# Nanobody variants against a DsrE family protein

The surface of the DsrE family protein covered by this nanobody had two adjoining parts: a helical face, where hydrophobic side chains lay among charged and polar ones, and a strand with its neighbouring loops. In the starting design, CDR1, CDR2 and part of the framework rested on the helical face, while CDR3 reached across to the strand and loops. All structures and effects on binding described here are computed predictions, not measurements, and may be mistaken.

Target sequence: MRLGIIISQTNPETNWNAFRLANFAIKEGDEVKIFLIGEGVEYEASNSEKFNIQEQVAEFLKSDKAEIMACGTCLKLRKQEETNTCPMSTMKDLYTLIRECDKILTF

Starting nanobody: EVQLVESGGGLVQPGRSLTLSCAASGSISDSDLMGWYRQAPGKQRELVAAIYRDVLLYADSVKGRFTISRDNAKNSIYLQMNSLRPEDTALYYCARVIAFAANGRYWGQGTQVTVSS

Predicted starting complex, target first:
């Protein structure tokens, strides 16, 4: 199936589990798209050994069934002056994700 | 624009060592996943090693023999391959995954590694 996950907060245990679920779904053969919005664009801020979000993200990104998108406006509001060479995601990308995924979860 | 250029492949005897290099055309970031994948004839492309921030990932078949490293000042990653085996024969690809970008996965053209007597 196509699973969409929206992350809107920085709670370390919540985000750690969101990525653990995402990684499990990929192993089951699903496509997973994660969209970071609001405070969620800072999802790694609370990374720790107890809730090792970076480890889960690395596991996620290694798969070609995995995608992470982030709200461009939300990143700009947090003074991110240098952008990647690719366009950041927009509300159109979030809307498309919602229309195209079979299931949508929010954390 | 993202371009990745691999080098260092070749023909080597079993048990020997080889170092692969991958140069990126722009500044690489710790927030990018950089990695090496390989594809042997008739097989699916598989992860060999990846680096993301402080996290290192290795395929079970190469743990203890291969080492990935990153030099952000040179916009490069490296794969040190020790104790090479015929099973390591493959086309090795450098990959870059730029977070927060749609379709942010980029691949090099590949460099051939052949391990044969």
């Amino acid at each position: 199936m196509r699973l969409g996950i929206i992350i809107s907060q920085t709670n370390p245990e919540t985000n750690w589990n969101a990525f653990r679920l995402a990684n499990f779904a990929i192993k089951e053969g699903d496509e997973v798209k994660i969209f970071l919005i609001g405070e969620g664009v800072e999802y790694e801020a609370s990374n720790s050994e107890k809730f090792n979000i970076q480890e889960q993200v690395a596991e996620f990104l290694k798969s070609d069934k995995a995608e992470i998108m982030a709200c461009g406006t939300c990143l700009k509001l947090r003074k991110q002056e240098e952008t990647n060479t690719c366009p950041m995601s927009t509300m159109k990308d979030l809307y498309t994700l919602i229309r195209e995924c079979d299931k949508i979860l929010t954390f | 624009e993202v371009q990745l250029v691999e080098s260092g492949g070749g023909l080597v005897q079993p048990g020997r060592s080889l170092t692969l290099s991958c140069a990126a055309s722009g500044s690489i970031s710790d927030s990018d996943l950089m990695g090496w994948y390989r594809q042997a004839p008739g097989k699916q492309r598989e992860l060999v090693a990846a680096i993301y921030r402080d996290v290192l990932l290795y395929a079970d078949s190469v743990k203890g023999r291969f080492t990935i490293s990153r030099d952000n000042a040179k916009n490069s990653i490296y794969l040190q391959m020790n104790s090479l085996r015929p099973e390591d024969t493959a086309l090795y690809y450098c990959a870059r995954v730029i977070a927060f970008a749609a379709n942010g996965r980029y691949w090099g053209q590949g460099t051939q590694v052949t391990v044969s007597s």

Residues are numbered sequentially along each chain, not by an antibody scheme. Each variant was made from and compared with the current lead, initially the starting design.

## CDR3 and CDR2 on either side of the site

Changing Tyr106 to Trp in the binder's CDR3 was predicted to be neutral. The tyrosine had no lasting contact with the target, whereas the larger indole reached target Cys86. This added contact brought no evident advantage, and Tyr106 was kept.

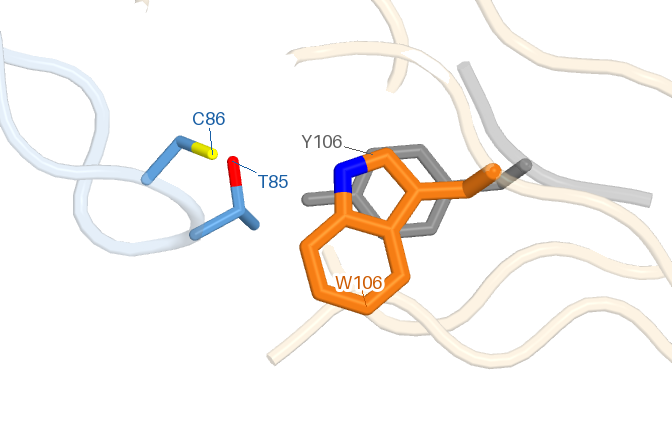
Tyr106 to Trp, with the old side chain in gray, the new one in orange, and target Thr85 and Cys86 in blue. Only one of the repeated predictions is pictured each time, with dashes for its possible hydrogen bonds; the description keeps to bonds found in a majority of the models.

In CDR2, Tyr52 to Val was predicted to impair binding severely and was not adopted. The tyrosine had hydrogen-bonded to target Glu44 and packed against Glu44, Gln54, Val57, Ala58 and Leu61. With valine, the nanobody could not be placed reliably, probably because so short a side chain could neither span this patch nor supply the hydrogen bond.

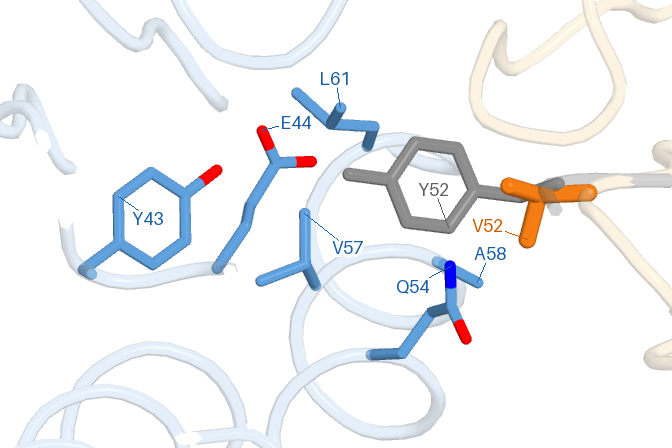
Tyr52 to Val, with target Glu44, Gln54, Val57, Ala58 and Leu61.

Phe100 to Gly, in CDR3, was predicted to improve binding, and this variant became the current lead. The phenyl ring had lain against target Leu36, Tyr43, Ile68 and Ala70. Glycine gave up that packing but kept the main-chain hydrogen bond with Ile68, and its backbone formed new bonds to the Ala70 backbone and to Ser89. The backbone of binder Ala102 also bonded to Ser89. Glycine's small size and flexibility may have let the loop settle closer to the strand.

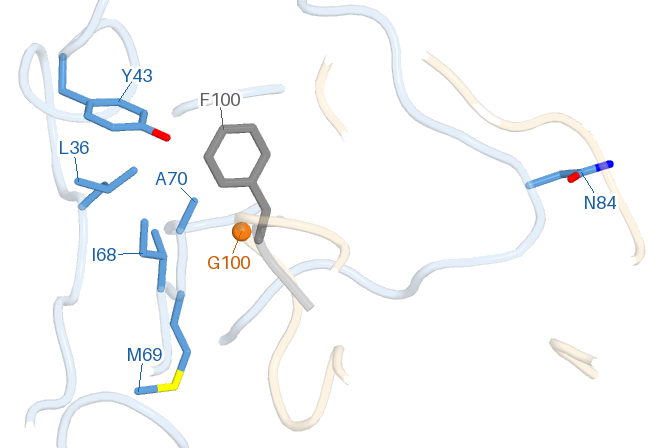
Phe100 to Gly, with target Leu36, Tyr43, Ile68 and Ala70.

At the next binder position, Ala101 to Arg left the modelled interaction about as strong as before. Alanine's packing against target Cys86 gave way to a main-chain hydrogen bond with Ile68, apparently an even exchange. The current lead retained alanine.

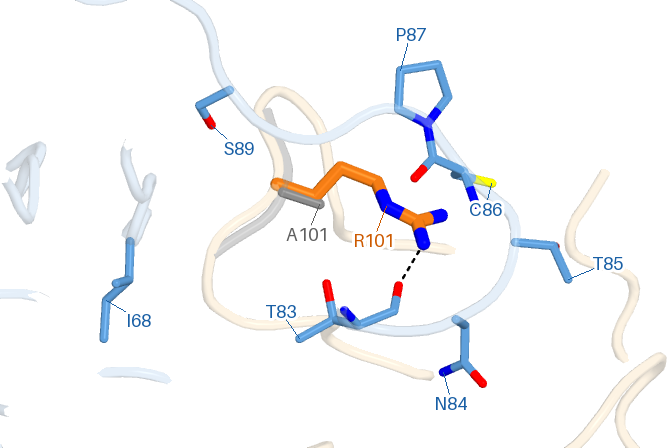
Ala101 to Arg beside target Ile68, Thr83, Cys86 and Pro87.

Arg53 to Ser, in CDR2, was predicted to be highly damaging and was set aside. Arginine had formed a salt bridge with target Glu44 and rested against Glu44 and Gln54. The serine variant had no well-defined binding mode, plausibly because serine has neither the charge nor the reach to engage that glutamate.

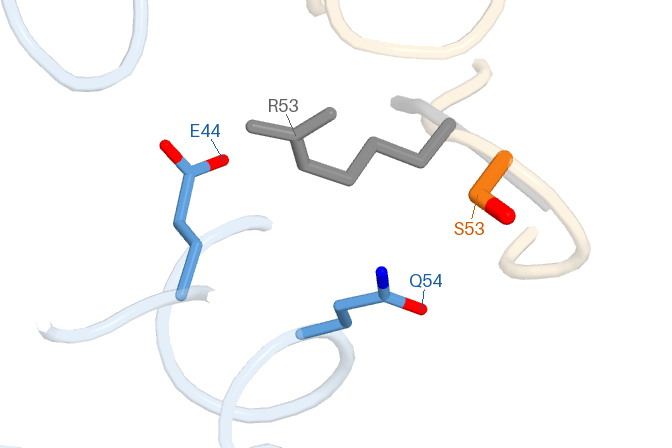
Arg53 to Ser, with target Glu44 and Gln54.

The CDR3 change Ile98 to Asp was expected to hurt binding greatly, so isoleucine stayed. It had packed against target Cys86, and no dependable complex emerged with aspartate. A likely reason is the cost of stripping water from a carboxylate to put it where a hydrophobic side chain had been.

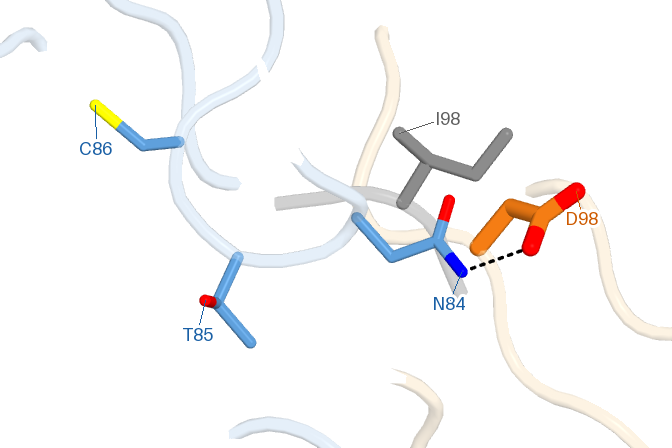
Ile98 to Asp near target Asn84, Thr85 and Cys86.

## The helical face and its border with the strand

With binder Tyr52 changed to Arg, the modelled interaction became much weaker, and the change was dropped. No reliable arrangement replaced the tyrosine's contacts. Although arginine could in principle pair with target Glu44, its flexible, charged side chain was probably a poor cover for the nonpolar Val57, Ala58 and Leu61.

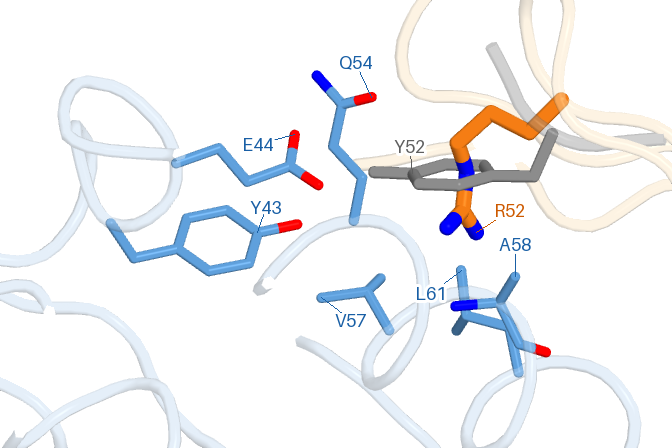
Tyr52 to Arg, laid onto the earlier design's pose, with target Glu44, Val57, Ala58 and Leu61.

Arg105 to Met, in CDR3, was predicted to be strongly deleterious. The arginine had packed against target Asp64 and hydrogen-bonded to the backbone of Leu61, Ser63 and Ala66, where the helix turned toward the strand. Methionine's side chain cannot donate such bonds, which may explain why the variant's position on the target was uncertain. Arg105 was retained.

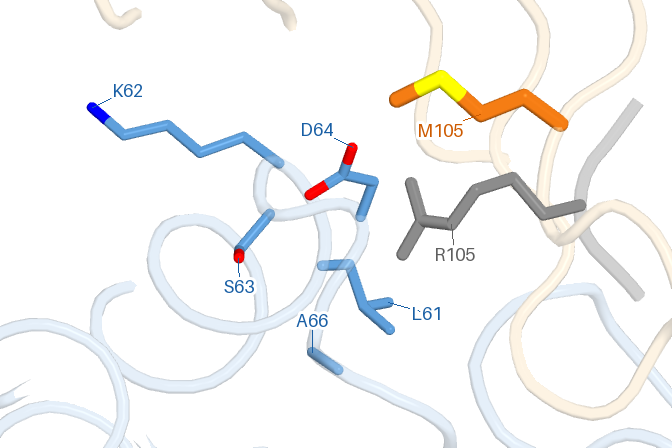
Arg105 to Met, with target Leu61, Ser63, Asp64 and Ala66.

In the same binder loop, Asn103 to Gln was predicted to impair binding and was not kept. The asparagine's backbone had hydrogen-bonded to target Glu67, whereas glutamine only grazed Cys86. Binder Ala102 gained a main-chain bond with target Pro87 but lost its contacts with Met69 and Ser89. One extra methylene thus seemed to shift this part of the loop.

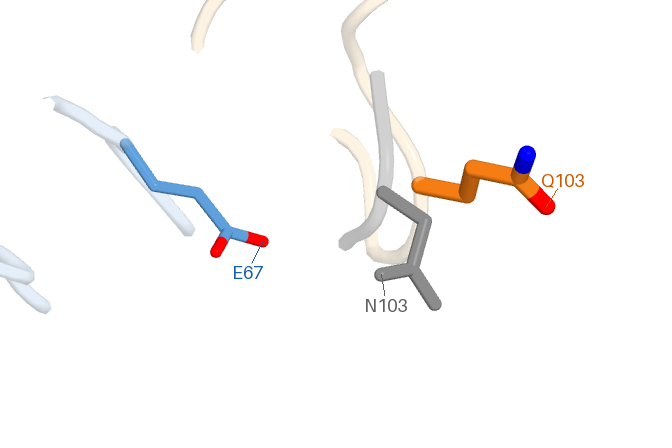
Asn103 to Gln beside target Glu67.

Val55 to Arg, in CDR2, was expected to weaken binding sharply, and valine remained. It had fitted against Gln54, Glu55 and Ala58 on the target helix. Despite the nearby glutamate, the arginine variant yielded no credible complex, suggesting that a compact fit mattered more here than a complementary charge.

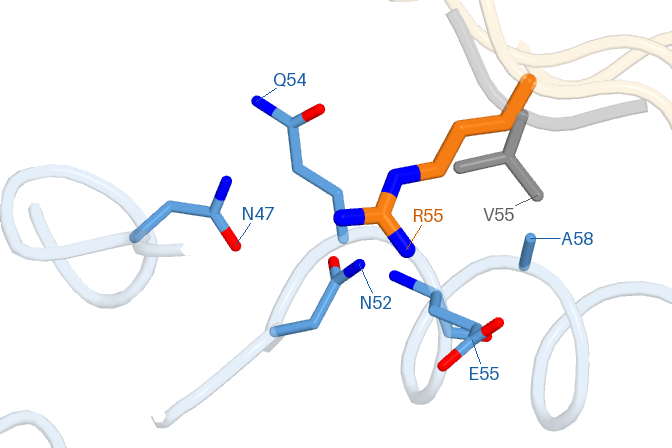
Val55 to Arg, laid onto the earlier design's pose, with target Gln54, Glu55 and Ala58.

In CDR1, Leu33 to Phe was predicted to be advantageous and joined Gly100 in the current lead. Phenylalanine preserved leucine's packing against target Ala58 and Leu61 and extended it to Lys62, whose long aliphatic stem can support a ring. Binder Tyr52 and Val97 lost contact with target Leu61, and binder Arg105 lost its bond to target Ala66. Broader coverage of the helix by the ring apparently outweighed these losses.

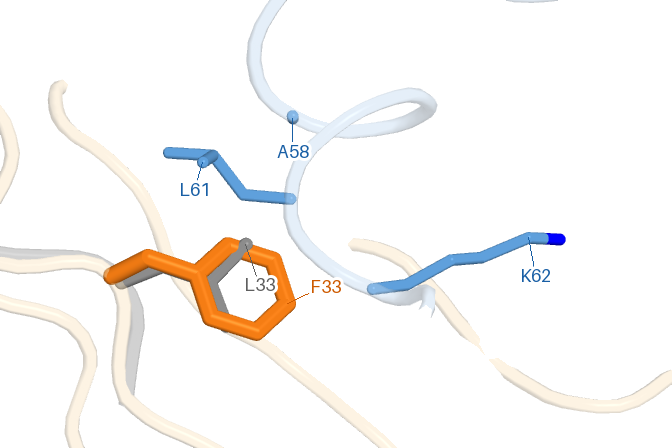
Leu33 to Phe, with target Ala58, Leu61 and Lys62.

## The target loop around Cys86 and the contact at Glu44

Binder Ala101 to Arg, now made alongside Phe33, was predicted to be beneficial and was carried into the current lead. In this background alanine had only brushed the target's strand and loop. Arginine packed against target Cys86 and hydrogen-bonded to its backbone and to Thr83, while binder Ala102 gained contact with target Asp93. The same change had been neutral with Leu33, so Phe33 may have altered how CDR3 was presented to the target.

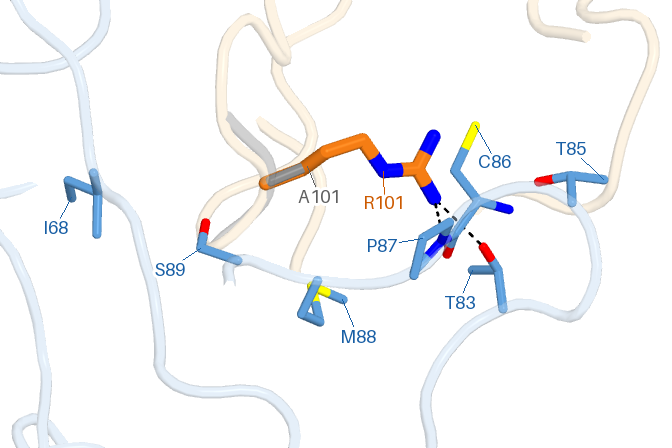
Ala101 to Arg, with target Thr83, Cys86, Pro87 and Ser89.

Changing Arg53 to Tyr in CDR2 made the modelled interaction weaker, and arginine was kept. Tyrosine still lay against target Glu44 and Gln54, but offered Glu44 a hydrogen bond in place of the salt bridge. Binder Tyr52 also lost its packing with Glu44, and in CDR3 the Gly100 bond to the target Ser89 backbone and the Ala102 contact with target Asp93 disappeared. Together with the serine variant, this suggested that reach was useful here but positive charge mattered too.

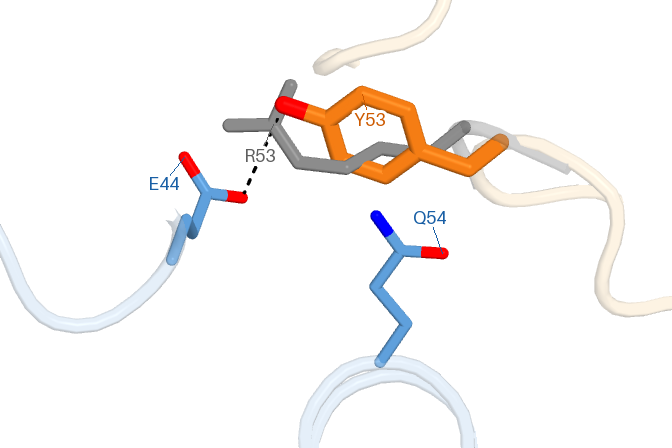
Arg53 to Tyr next to target Glu44 and Gln54.

Arg101 to Leu, in CDR3, was expected to hurt and was not taken forward. Leucine packed against target Pro87 and made a main-chain bond with Ile68, but lacked arginine's bonds to Thr83 and Cys86. Binder Gly100 again lost its bond to the target Ser89 backbone, and binder Ala102 its contact with Asp93. This target loop appeared to favor a long hydrogen-bond donor over hydrophobic bulk.

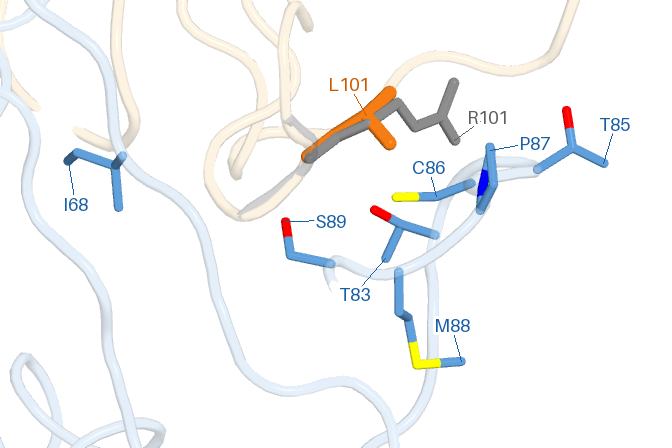
Arg101 to Leu, with target Ile68, Thr83, Cys86 and Pro87.

Gly100 to Phe, which restored the binder's starting residue, was predicted to be deleterious. The ring packed against target Leu36, Ala70 and Leu75, and the bonds to Ser89 survived. However, main-chain pairing with Ile68 and Ala70 was lost, as was the contact of binder Ala102 with target Asp93. Glycine stayed, with both directions of this exchange implying that backbone pairing was worth more than aromatic packing.

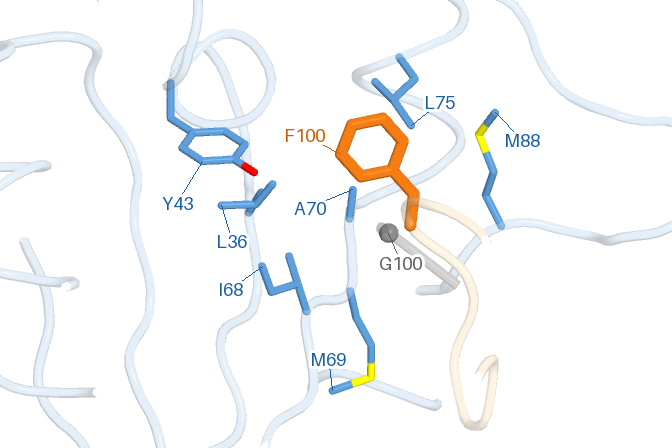
Gly100 to Phe among target Leu36, Ile68, Ala70 and Leu75.

## Side chains across the helix, strand and periphery

In CDR1, Phe33 to Gly was predicted to impair binding drastically and was discarded. It removed the side chain that had covered target Ala58, Leu61 and Lys62, and no trustworthy placement was found. Unlike position 100, this site seemed to depend on hydrophobic bulk.

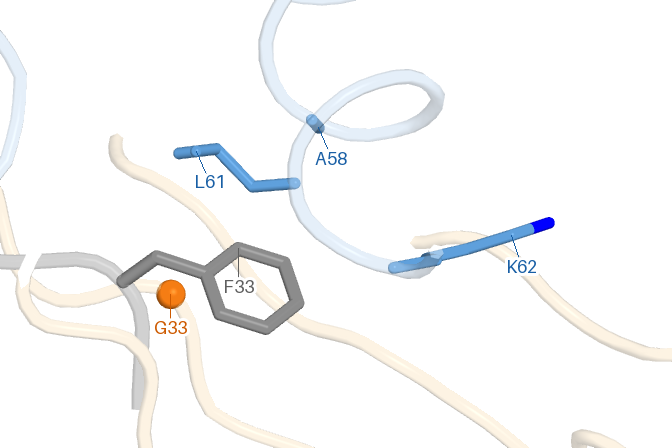
Phe33 to Gly, with target Ala58, Leu61 and Lys62.

The CDR3 change Ala102 to Met was predicted to be very damaging, and alanine was retained. Both residues packed against target Met69 and Asp93, but the backbone hydrogen bond to Ser89 was absent with methionine. The longer side chain may have held the loop away from the target, although the contacts only partly accounted for so large an effect.

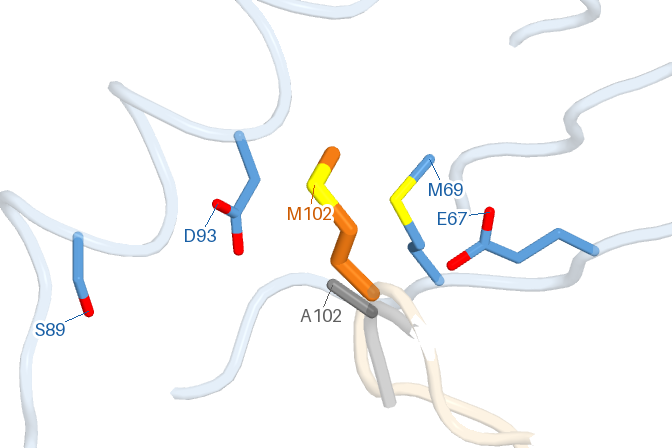
Ala102 to Met near target Met69, Ser89 and Asp93.

Tyr52 to Leu, in CDR2, was expected to hurt binding and was not adopted. Leucine maintained packing with target Val57 and Ala58 but no longer engaged Glu44 or Gln54, and binder Arg53 lost its packing against Glu44. The setback was milder than with valine or arginine in earlier backgrounds, consistent with leucine filling the hydrophobic part of tyrosine's role but not the polar part.

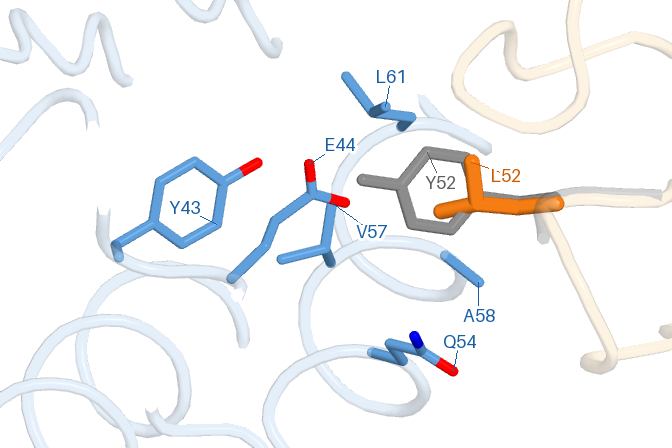
Tyr52 to Leu, with target Glu44, Gln54, Val57 and Ala58.

When binder Tyr106 was changed to Ile, the modelled interaction became far weaker, and tyrosine was kept. Neither residue made a persistent target contact, so direct contacts did not explain the result. Binder Gly100 lost its bond to the target Ser89 backbone, and binder Ala102 parted from target Asp93. Since tryptophan had been tolerated, an aromatic ring here may support the shape of CDR3.

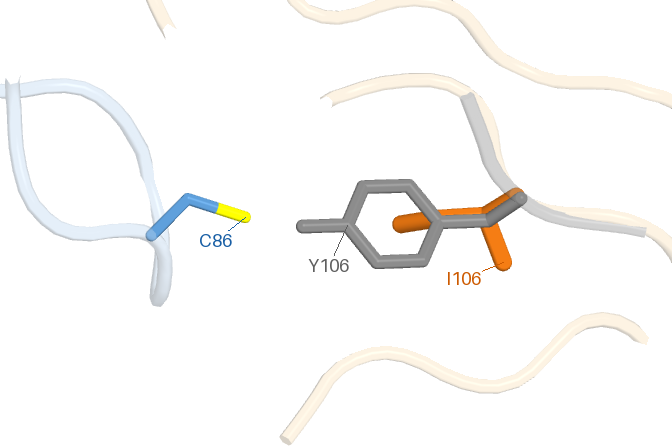
Tyr106 to Ile, with target Cys86.

## The whole interface

The best design overall carried Leu33 to Phe, Phe100 to Gly and Ala101 to Arg. It was predicted to bind far better than the starting nanobody, although its interface was modelled with only moderate confidence.

Final nanobody: EVQLVESGGGLVQPGRSLTLSCAASGSISDSDFMGWYRQAPGKQRELVAAIYRDVLLYADSVKGRFTISRDNAKNSIYLQMNSLRPEDTALYYCARVIAGRANGRYWGQGTQVTVSS

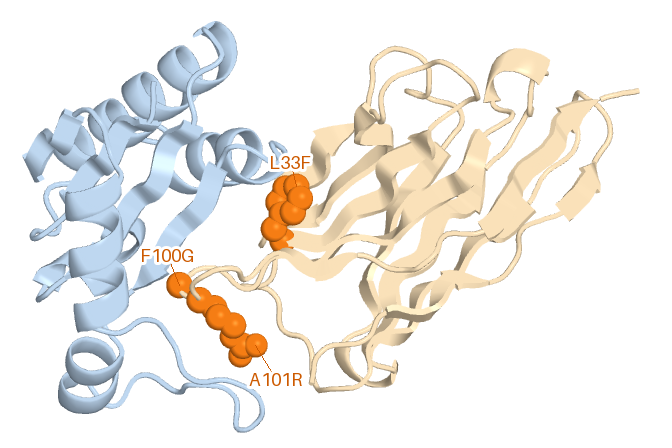
The final complex, with the target in pale blue, the binder in pale orange and the side chains that differ from the start as orange spheres.

On the helical face, the predictions favored hydrophobic coverage combined with polar contacts to target Glu44. This meant a large nonpolar side chain such as phenylalanine at binder position 33, tyrosine at 52 for both packing and hydrogen bonding, arginine at 53 for the salt bridge, and a compact valine at 55. Arginine at 105 suited the target backbone at the end of the helix.

Along the strand and loops, they favored a CDR3 able to bond through its own backbone, with glycine at 100, alanine at 102 and asparagine at 103. Hydrophobic isoleucine was preferred at 98, an aromatic residue at 106 and, once Phe33 was present, arginine at 101. The predictions argued against shrinking binder residues 33, 52 or 53, introducing charge at 52, 55 or 98, replacing the arginines at 53, 101 or 105 with neutral residues, and adding bulk at 100, 102 or 103.